# Fitting an antibody to the helical surface of FliS

A surface that mixes oily and charged side chains poses a double problem. A binder must cover the nonpolar patches closely enough to displace water, while offering a partner to any polar group it buries. The site on FliS, a flagellar secretion chaperone from Zetaproteobacteria, is of this kind: its helices present leucine, valine, alanine and tryptophan alongside acidic and basic residues, and a neighbouring loop adds more positive charge.

The target sequence: MTGYKAYQGNQVDGATPLGLVLLTYDALYKSLGRARLGVESKDMMLESEQTARALEALIELSTSLNMEEGGEVAVNLARLYIYMNERLVSDMCSGSVVAIDETMALTQTLRDAWKGLDDRQRKPAMRSQASMGGMQTATAAYGY

The starting antibody Fv: VH: QVQLQQSGTELKKPGASVKISCKATGYTVILHATEWIKQRPGHGLEWIGEIFPLFASINYNENFKGKATFTANTSSNTVYMQLSSLTSEDSAVYYCARTQNGTTIIYWGQGTLVTVSA VL: DIVMTQSQKFMSTSVGDRVSVTCKASQNIGNKLAWYQEKPGQSPKTLIYSTSNRLSGVPDRFTGSASGTDFTLTITNVQSEDLAEYFCQQTYALPNTFGGGTKLEIK

Here is the predicted structure of the unmutated complex.
Amino acid sequence: MTGYKAYQGNQVDGATPLGLVLLTYDALYKSLGRARLGVESKDMMLESEQTARALEALIELSTSLNMEEGGEVAVNLARLYIYMNERLVSDMCSGSVVAIDETMALTQTLRDAWKGLDDRQRKPAMRSQASMGGMQTATAAYGY
Amino acid sequence: QVQLQQSGTELKKPGASVKISCKATGYTVILHATEWIKQRPGHGLEWIGEIFPLFASINYNENFKGKATFTANTSSNTVYMQLSSLTSEDSAVYYCARTQNGTTIIYWGQGTLVTVSA
Amino acid sequence: DIVMTQSQKFMSTSVGDRVSVTCKASQNIGNKLAWYQEKPGQSPKTLIYSTSNRLSGVPDRFTGSASGTDFTLTITNVQSEDLAEYFCQQTYALPNTFGGGTKLEIK
């Protein structure tokens, strides 16, 4: 994630800015899956370590938000990341996978949402100015 | 279980407007694009546009700009489409639908019949 | 706008047969094509996305394929419940246009 953190609001190394957001969601999802395995196998070290990595990914997603240019989208994302963080912390070492499963589902939903937006952005020459408005705001949330 | 429940049949006179609701259960409308589709007998399916509240994004098919207006009420988990200045050409079944994996529609509402007659 | 053409408006077949519904895009759309089934009196139902990926719960006798801009929904071992209208839709560029539909009749 060095490229993502180093280039807040800018193009990051070796990937599109949206591509790096998607990679961070993939890392978050992977850490949550491994934390889930830790809960199921009663391996508190694995659960702790992987939950901490998931929380680090959420912090990176939150701190990389461009609140000045991202408008309502940046605020909505920030609130959602805070919720996910609180859920994970609340259920940590409780023996329950409920918060992990909820957070994994949200992570996948967010990943799909950004991918859908990215797919629309790739459309050549046929887009009107009006059709770009929401997309510009969404990418501005991460300086894209 | 994901469901999209649309408001019921509408009978309208030319020049009136209509507002169709689409209430989602099993997911939050904020996190997904909601598509609107028109079906006239013998004319197949026509994409009206979409609303994606998370991204504050609304896209209209050019043919429906000025005709259709999308809004969302996130507290009631409901999306709306208003059709203005109704003509007989607006008589159709209207569907709301939710996407997954980008722009692919996975879940369909039950449809709302709008009939416009003098 | 990308035009999606389903050249056959009506097709007739018998139970047990193999039938192919075709859809042609007016430009390259990659694999961004979906197929829908609309049975009489019911809402459309998604069968296939990204050209060839069946949705969960769709029988494996429905398959999707493509050659260039020519897309095909193949139904093998046709059943009486396959009586429906079939639509393609491109999901490559806005507006996400539909084909005109193909009504499949079962004898």
């Amino acid at each position: 994630m060095t490229g993502y953190k180093a280039y807040q609001g800018n193009q990051v190394d070796g990937a599109t800015p949206l591509g790096l957001v998607l990679l961070t969601y993939d890392a978050l999802y992977k850490s949550l899956g491994r934390a889930r395995l830790g809960v199921e196998s009663k391996d508190m070290m694995l659960e702790s370590e992987q939950t901490a990595r998931a929380l680090e990914a959420l912090i990176e997603l939150s701190t990389s938000l461009n609140m000045e240019e991202g408008g309502e989208v940046a605020v909505n994302l920030a609130r959602l990341y805070i919720y996910m963080n609180e859920r994970l912390v609340s259920d940590m070492c409780s023996g329950s996978v409920v918060a992990i499963d909820e957070t994994m589902a949200l992570t996948q939903t967010l990943r799909d949402a950004w991918k859908g937006l990215d797919d629309r952005q790739r459309k050549p020459a046929m887009r009107s100015q009006a059709s770009m408005g929401g997309m510009q705001t969404a990418t501005a949330a991460y300086g894209y | 279980q994901v469901q999209l429940q649309q408001s019921g049949t509408e009978l309208k006179k030319p020049g009136a407007s209509v507002k169709i609701s689409c209430k989602a259960t099993g997911y939050t409308v904020i996190l997904h694009a909601t598509e609107w589709i028109k079906q006239r007998p013998g004319h197949g399916l026509e994409w009206i546009g979409e609303i994606f509240p998370l991204f504050a994004s609304i896209n209209y098919n050019e043919n429906f700009k000025g005709k259709a207006t999308f809004t969302a009420n996130t507290s009631s988990n409901t999306v709306y489409m208003q059709l203005s200045s109704l003509t007989s050409e607006d008589s159709a079944v209207y569907y709301c639908a939710r996407t997954q994996n980008g722009t692919t529609i996975i879940y369909w509402g039950q449809g709302t019949l709008v009939t416009v007659s003098a | 706008d990308i035009v999606m053409t389903q050249s056959q408006k009506f097709m007739s077949t018998s139970v047990g047969d193999r039938v192919s519904v075709t859809c042609k895009a007016s430009q390259n759309i990659g694999n961004k094509l979906a197929w829908y089934q609309e049975k009489p009196g019911q809402s459309p139902k998604t069968l296939i996305y990204s050209t060839s990926n069946r949705l969960s719960g769709v029988p494996d006798r429905f398959t999707g394929s493509a050659s260039g801009t020519d897309f095909t929904l193949t139904i093998t071992n046709v059943q009486s419940e396959d009586l429906a209208e079939y639509f393609c839709q491109q999901t490559y560029a806005l507006p996400n246009t539909f084909g005109g539909g193909t009504k499949l009749e079962i004898k």

All structures and binding outcomes here come from computation, not measurement. Numbering runs sequentially along each chain and follows no antibody scheme. Binder residues are labelled heavy or light, and each variant is compared with the baseline, the best design up to that point.

At the start, heavy L31 rests on the target's T109. In CDR-H2, heavy F52, L54 and F55 cover a nonpolar patch that includes the target's L77, A113, W114 and L117. Heavy E35 and E50 form salt bridges with the target's R120, and the light chain lies beside the target's R122 and K123.

## 1. Heavy A33F/A56V

If the binder is given heavy A33F/A56V, it will likely bind the target better. Heavy A33, in CDR-H1, only grazes the target's R120, whereas phenylalanine lies against G116, L117 and R120. In CDR-H2, heavy A56 just brushes the target's V73 and G134, while valine settles against E72 and V73. Heavy L54 also gains contact with the target's N76.

Both edits plausibly fill space that alanine leaves open, though their contributions cannot be separated. The pair is carried forward as the new baseline.

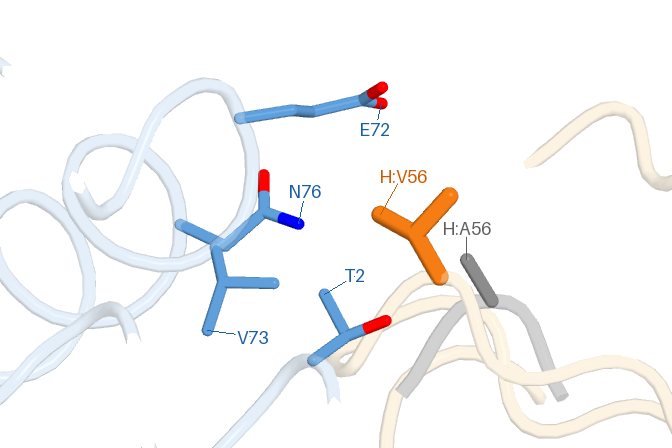
Heavy A56V near the target's E72, V73 and N76, with the old side chain in gray, the new one in orange and target residues in blue. Here and below, any dashes link polar atoms that lie close in one sampled model; the text counts only contacts that most of the models share.

## 2. Heavy F33S/F55Y

When heavy F33S/F55Y is introduced, the predicted complex is far weaker. In the baseline, heavy F33 covers the target's G116, L117 and R120, and heavy F55 covers A113, W114 and L117. The model cannot place the variant reliably, so its contacts are unknown.

Serine removes a large nonpolar surface, and tyrosine brings a hydroxyl to an oily patch. Either could be costly, and neither edit is kept.

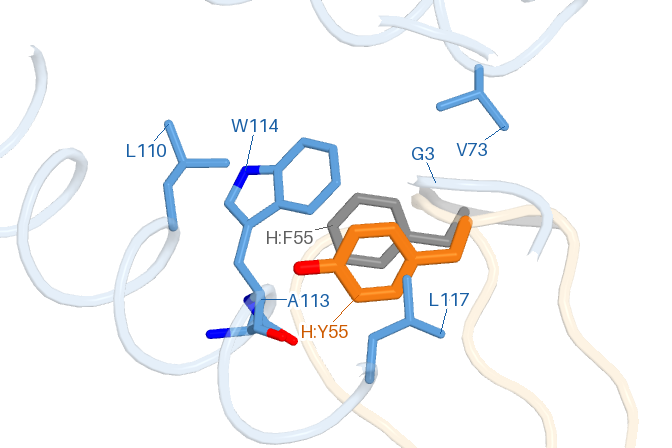
Heavy F55Y laid onto the earlier design's pose, near the target's V73, A113, W114 and L117.

## 3. Heavy L31G

The heavy L31G change is predicted to hurt binding severely. Leucine at this CDR-H1 position leans on the target's T109, and with glycine no dependable binding arrangement emerges. Glycine both removes the side chain and frees the backbone, so the cost may lie in lost packing, a looser loop or both. Leucine stays.

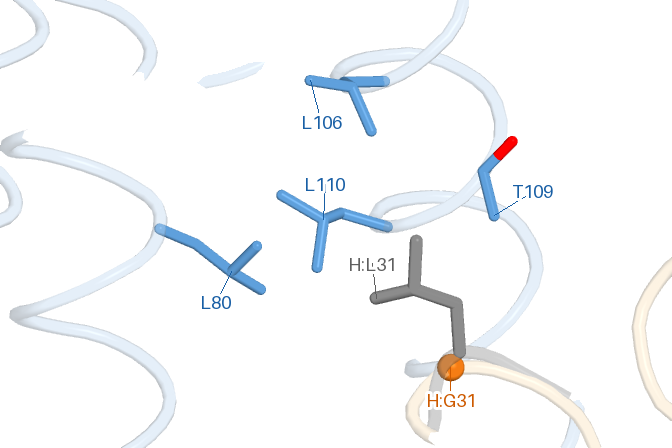
Heavy L31G laid onto the earlier design's pose, near the target's L80, L106, T109 and L110.

## 4. Heavy L31P/L54I

The heavy L31P/L54I variant is likely to bind the target far less avidly than the baseline. Besides heavy L31's contact with the target's T109, the baseline has heavy L54 lying on N76 and L77, with a backbone hydrogen bond to N76. The variant's placement is too uncertain to interpret.

Proline restricts the backbone, and isoleucine branches closer to it than leucine does. Either might distort its loop, but the pairing hides which matters. Both are dropped.

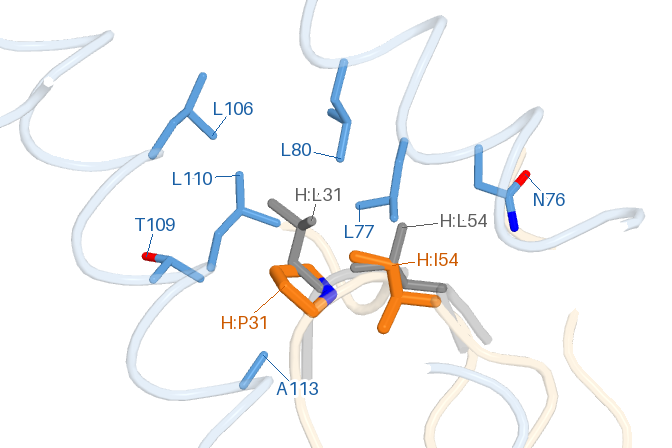
Heavy L31P/L54I laid onto the earlier design's pose, near the target's N76, L77, L80 and T109.

## 5. Heavy F55Y

Where heavy F55Y is made alone, this binder's predicted affinity slips. Phenylalanine sits on the target's A113, W114 and L117. Tyrosine keeps W114 and L117, loses A113, reaches V73, L77 and A138, and forms a hydrogen bond with W114.

That bond may not repay the cost of taking a hydroxyl out of water and into nonpolar surroundings. The decline is smaller than in variant 2, which suggests that heavy F33S adds to the damage there. The baseline stands.

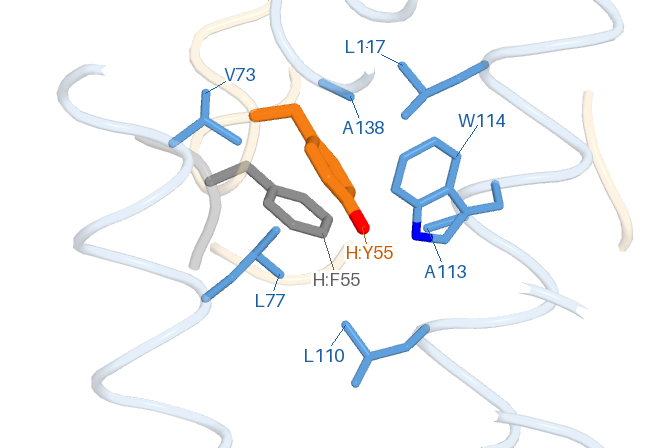
Heavy F55Y among the target's V73, L77, A113, W114, L117 and A138.

## 6. Heavy L31Y

If the binder is given heavy L31Y, it will likely bind the target worse. Tyrosine retains leucine's contact with the target's T109 and extends to L80 and L106, while heavy F33 loses touch with G116. The ring may be too bulky to sit here without shifting CDR-H1, or its hydroxyl may suit the target's leucines poorly. The edit is set aside.

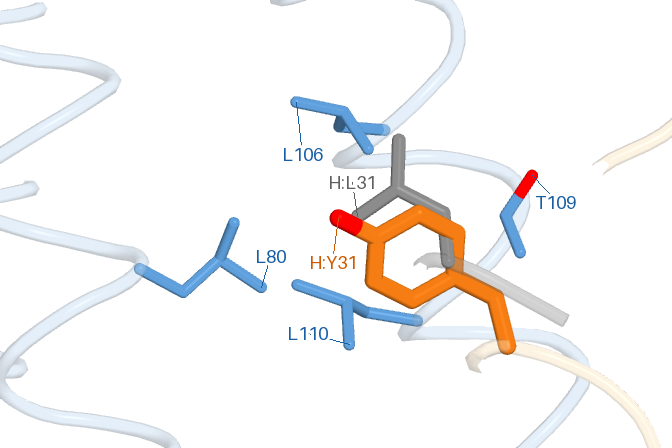
Heavy L31Y beside the target's L80, L106, T109 and L110.

## 7. Heavy N101Y

When heavy N101Y is introduced, the modelled complex is about as tight as before. Asparagine at this CDR-H3 position hardly meets the target's D112. With tyrosine, a backbone hydrogen bond forms to D112, and heavy F33 again loses G116.

These shifts may cancel, or both may be minor. The ring itself finds no surface to cover, and the baseline keeps asparagine.

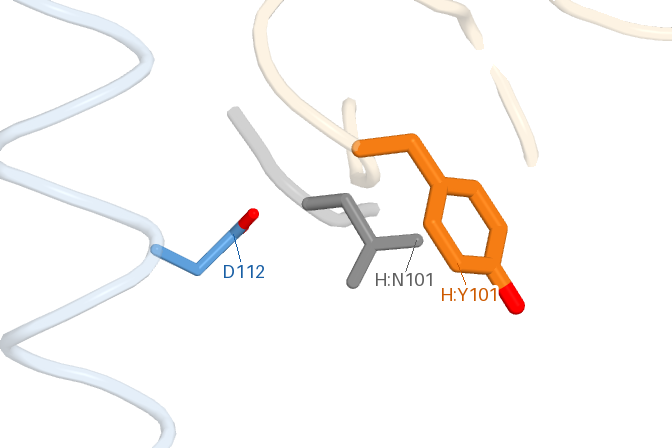
Heavy N101Y next to the target's D112.

## 8. Heavy L31F

The heavy L31F change is expected to hurt binding. Where leucine meets the target's T109, phenylalanine also reaches L80, L106 and L110. Elsewhere, heavy F33 loses the target's G116 and heavy L54 loses its packing on N76. Light Y92 gives up a backbone hydrogen bond to the target's R122, while light T91 gains one to K123.

Phenylalanine has no hydroxyl, so ring bulk is the simpler explanation for both aromatic results. Together with glycine, they suggest that this position needs a medium-sized side chain. Leucine remains.

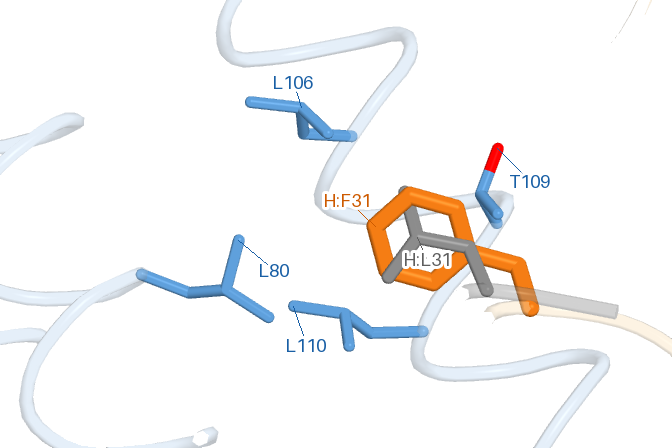
Heavy L31F beside the target's L80, L106, T109 and L110.

## 9. Heavy F33Y

The heavy F33Y variant is likely to bind the target less avidly than the baseline. Tyrosine keeps phenylalanine's contacts with the target's G116 and R120 but loses L117. Heavy N101 and G102 gain backbone hydrogen bonds to the target's D112, and light K32 comes near the similarly charged K115.

The hydroxyl may push the ring off its nonpolar support, and the new bonds apparently do not compensate. Phenylalanine is retained.

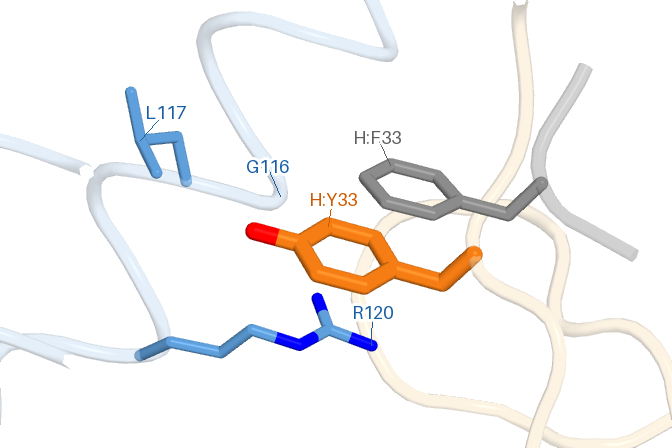
Heavy F33Y near the target's G116, L117 and R120.

## 10. Heavy E50P

Where heavy E50P is made, this binder's computed affinity falls steeply. Glutamate, at the base of CDR-H2, both lies against the target's R120 and pairs with its charge. Proline still touches R120 but cannot form the salt bridge.

An arginine enclosed by an interface generally needs a counter-charge, which makes the lost bridge a likely cause. Proline could also strain the backbone. Glutamate stays.

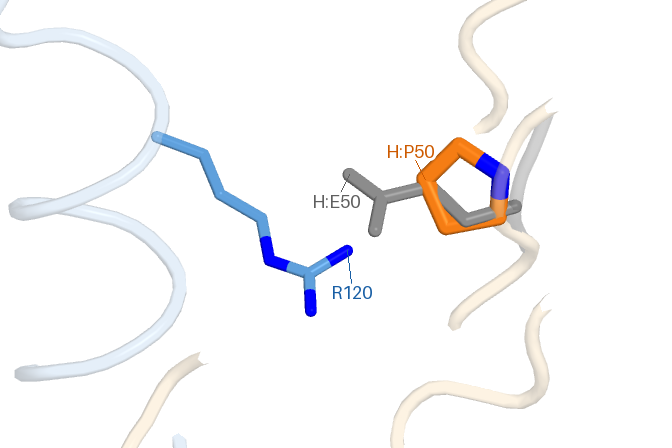
Heavy E50P beside the target's R120, with the old binder laid onto the new pose.

## 11. Light K32R

If the binder is given light K32R, it will likely bind the target no differently. Lysine, in CDR-L1, sits near the target's positively charged R122. Arginine adds a salt bridge to the target's D119 but remains close to R122. The repulsion presumably persists, and a bridge at a watery edge is often worth little. The edit is not adopted.

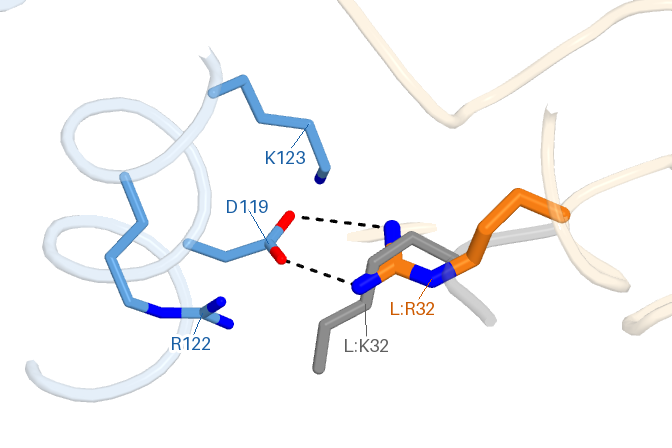
Light K32R near the target's D119, R122 and K123.

## 12. Heavy F52L

When heavy F52L is introduced, the predicted complex is tighter. Phenylalanine presses on the target's A113, which leucine only skims. Heavy I30 gains contact with the target's N76, and heavy L31 with L110. Meanwhile, heavy V56 loses the target's V73, and light Y92 loses its packing and backbone hydrogen bond with R122.

The smaller side chain may let CDR-H1 settle against the helices, though these mixed shifts do not clearly explain the gain. Heavy F52L joins the baseline.

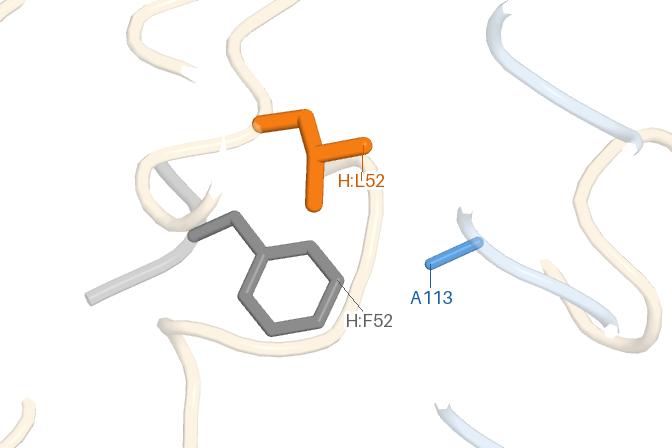
Heavy F52L next to the target's A113.

## 13. Heavy I30F

The heavy I30F change is predicted to help binding. Both isoleucine and phenylalanine at this CDR-H1 position rest on the target's N76. After the edit, heavy L31 loses the target's L110, and heavy L54 no longer packs against N76.

A flat ring may cover the asparagine's amide better, but the contacts alone do not account for the improvement. The edit is carried forward.

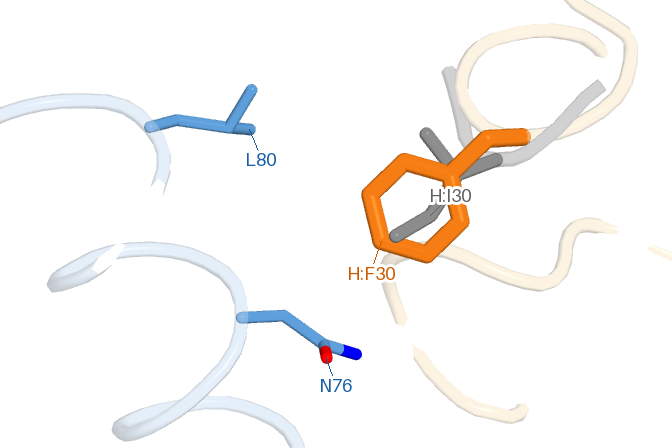
Heavy I30F near the target's N76 and L80.

## 14. Heavy P53H/F55W

The heavy P53H/F55W variant is likely to bind the target far less avidly than the baseline. Heavy P53 lightly touches the target's N76, while histidine finds no consistent partner. Heavy F55 by now covers the target's V73, A113, W114, L117 and A138; tryptophan loses A138 and adds G3, L77 and L110. Heavy L52 gains the target's L117, and heavy L54 packs on N76 as heavy F30 comes away from it.

Tryptophan may overfill the patch, or removing proline may unsettle CDR-H2. The two effects cannot be told apart, and neither edit is kept.

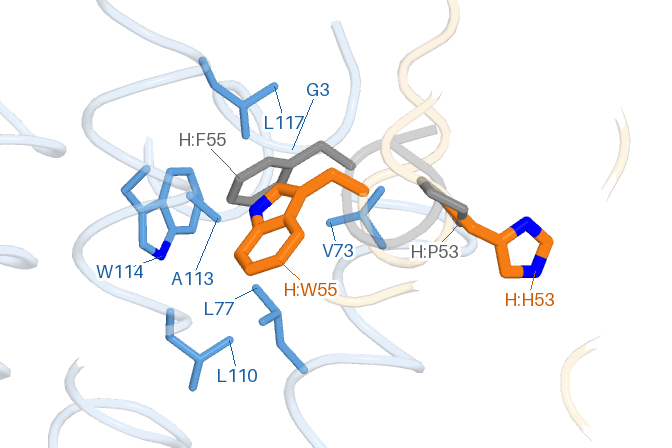
Heavy P53H/F55W near the target's V73, L77, L110, A113, W114 and L117.

## What this target wants from a binder

The best design is variant 13, which carries heavy I30F/A33F/F52L/A56V. It has a confidently modelled interface and is predicted to bind far better than the starting antibody.

Its sequence: VH: QVQLQQSGTELKKPGASVKISCKATGYTVFLHFTEWIKQRPGHGLEWIGEILPLFVSINYNENFKGKATFTANTSSNTVYMQLSSLTSEDSAVYYCARTQNGTTIIYWGQGTLVTVSA VL: DIVMTQSQKFMSTSVGDRVSVTCKASQNIGNKLAWYQEKPGQSPKTLIYSTSNRLSGVPDRFTGSASGTDFTLTITNVQSEDLAEYFCQQTYALPNTFGGGTKLEIK

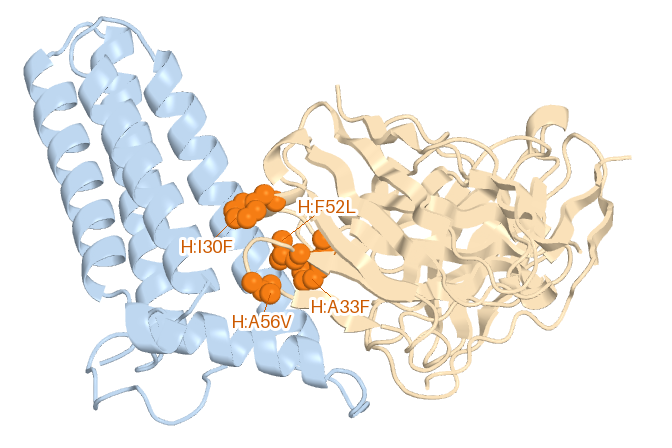
The whole final complex, with the target in pale blue, the binder in pale orange and the side chains that differ from the start as orange spheres.

The predictions favor an interface carried mainly by CDR-H1 and CDR-H2. Phenylalanine suits heavy 55, over the target's V73, A113, W114, L117 and A138. It also suits heavy 33, against R120, and heavy 30, against N76. Leucine is preferred at heavy 31, on the target's T109, and outperforms phenylalanine at heavy 52. Heavy V56 meets the target's E72, although its benefit is never tested alone.

The target's R120 appears to want acidic partners, supplied by heavy E50 and the untested heavy E35. Backbone hydrogen bonds from heavy L54 to the target's N76 and from heavy G102 to R120 add polar support, while light A93 rests on the target's K123 and P124.

The predictions argue against tyrosine at heavy 33 or 55, glycine or aromatic rings at heavy 31, and proline in place of heavy E50. Heavy N101Y and light K32R bring no computed gain. On this surface, a side chain's fit seems to matter more than how many neighbours it touches.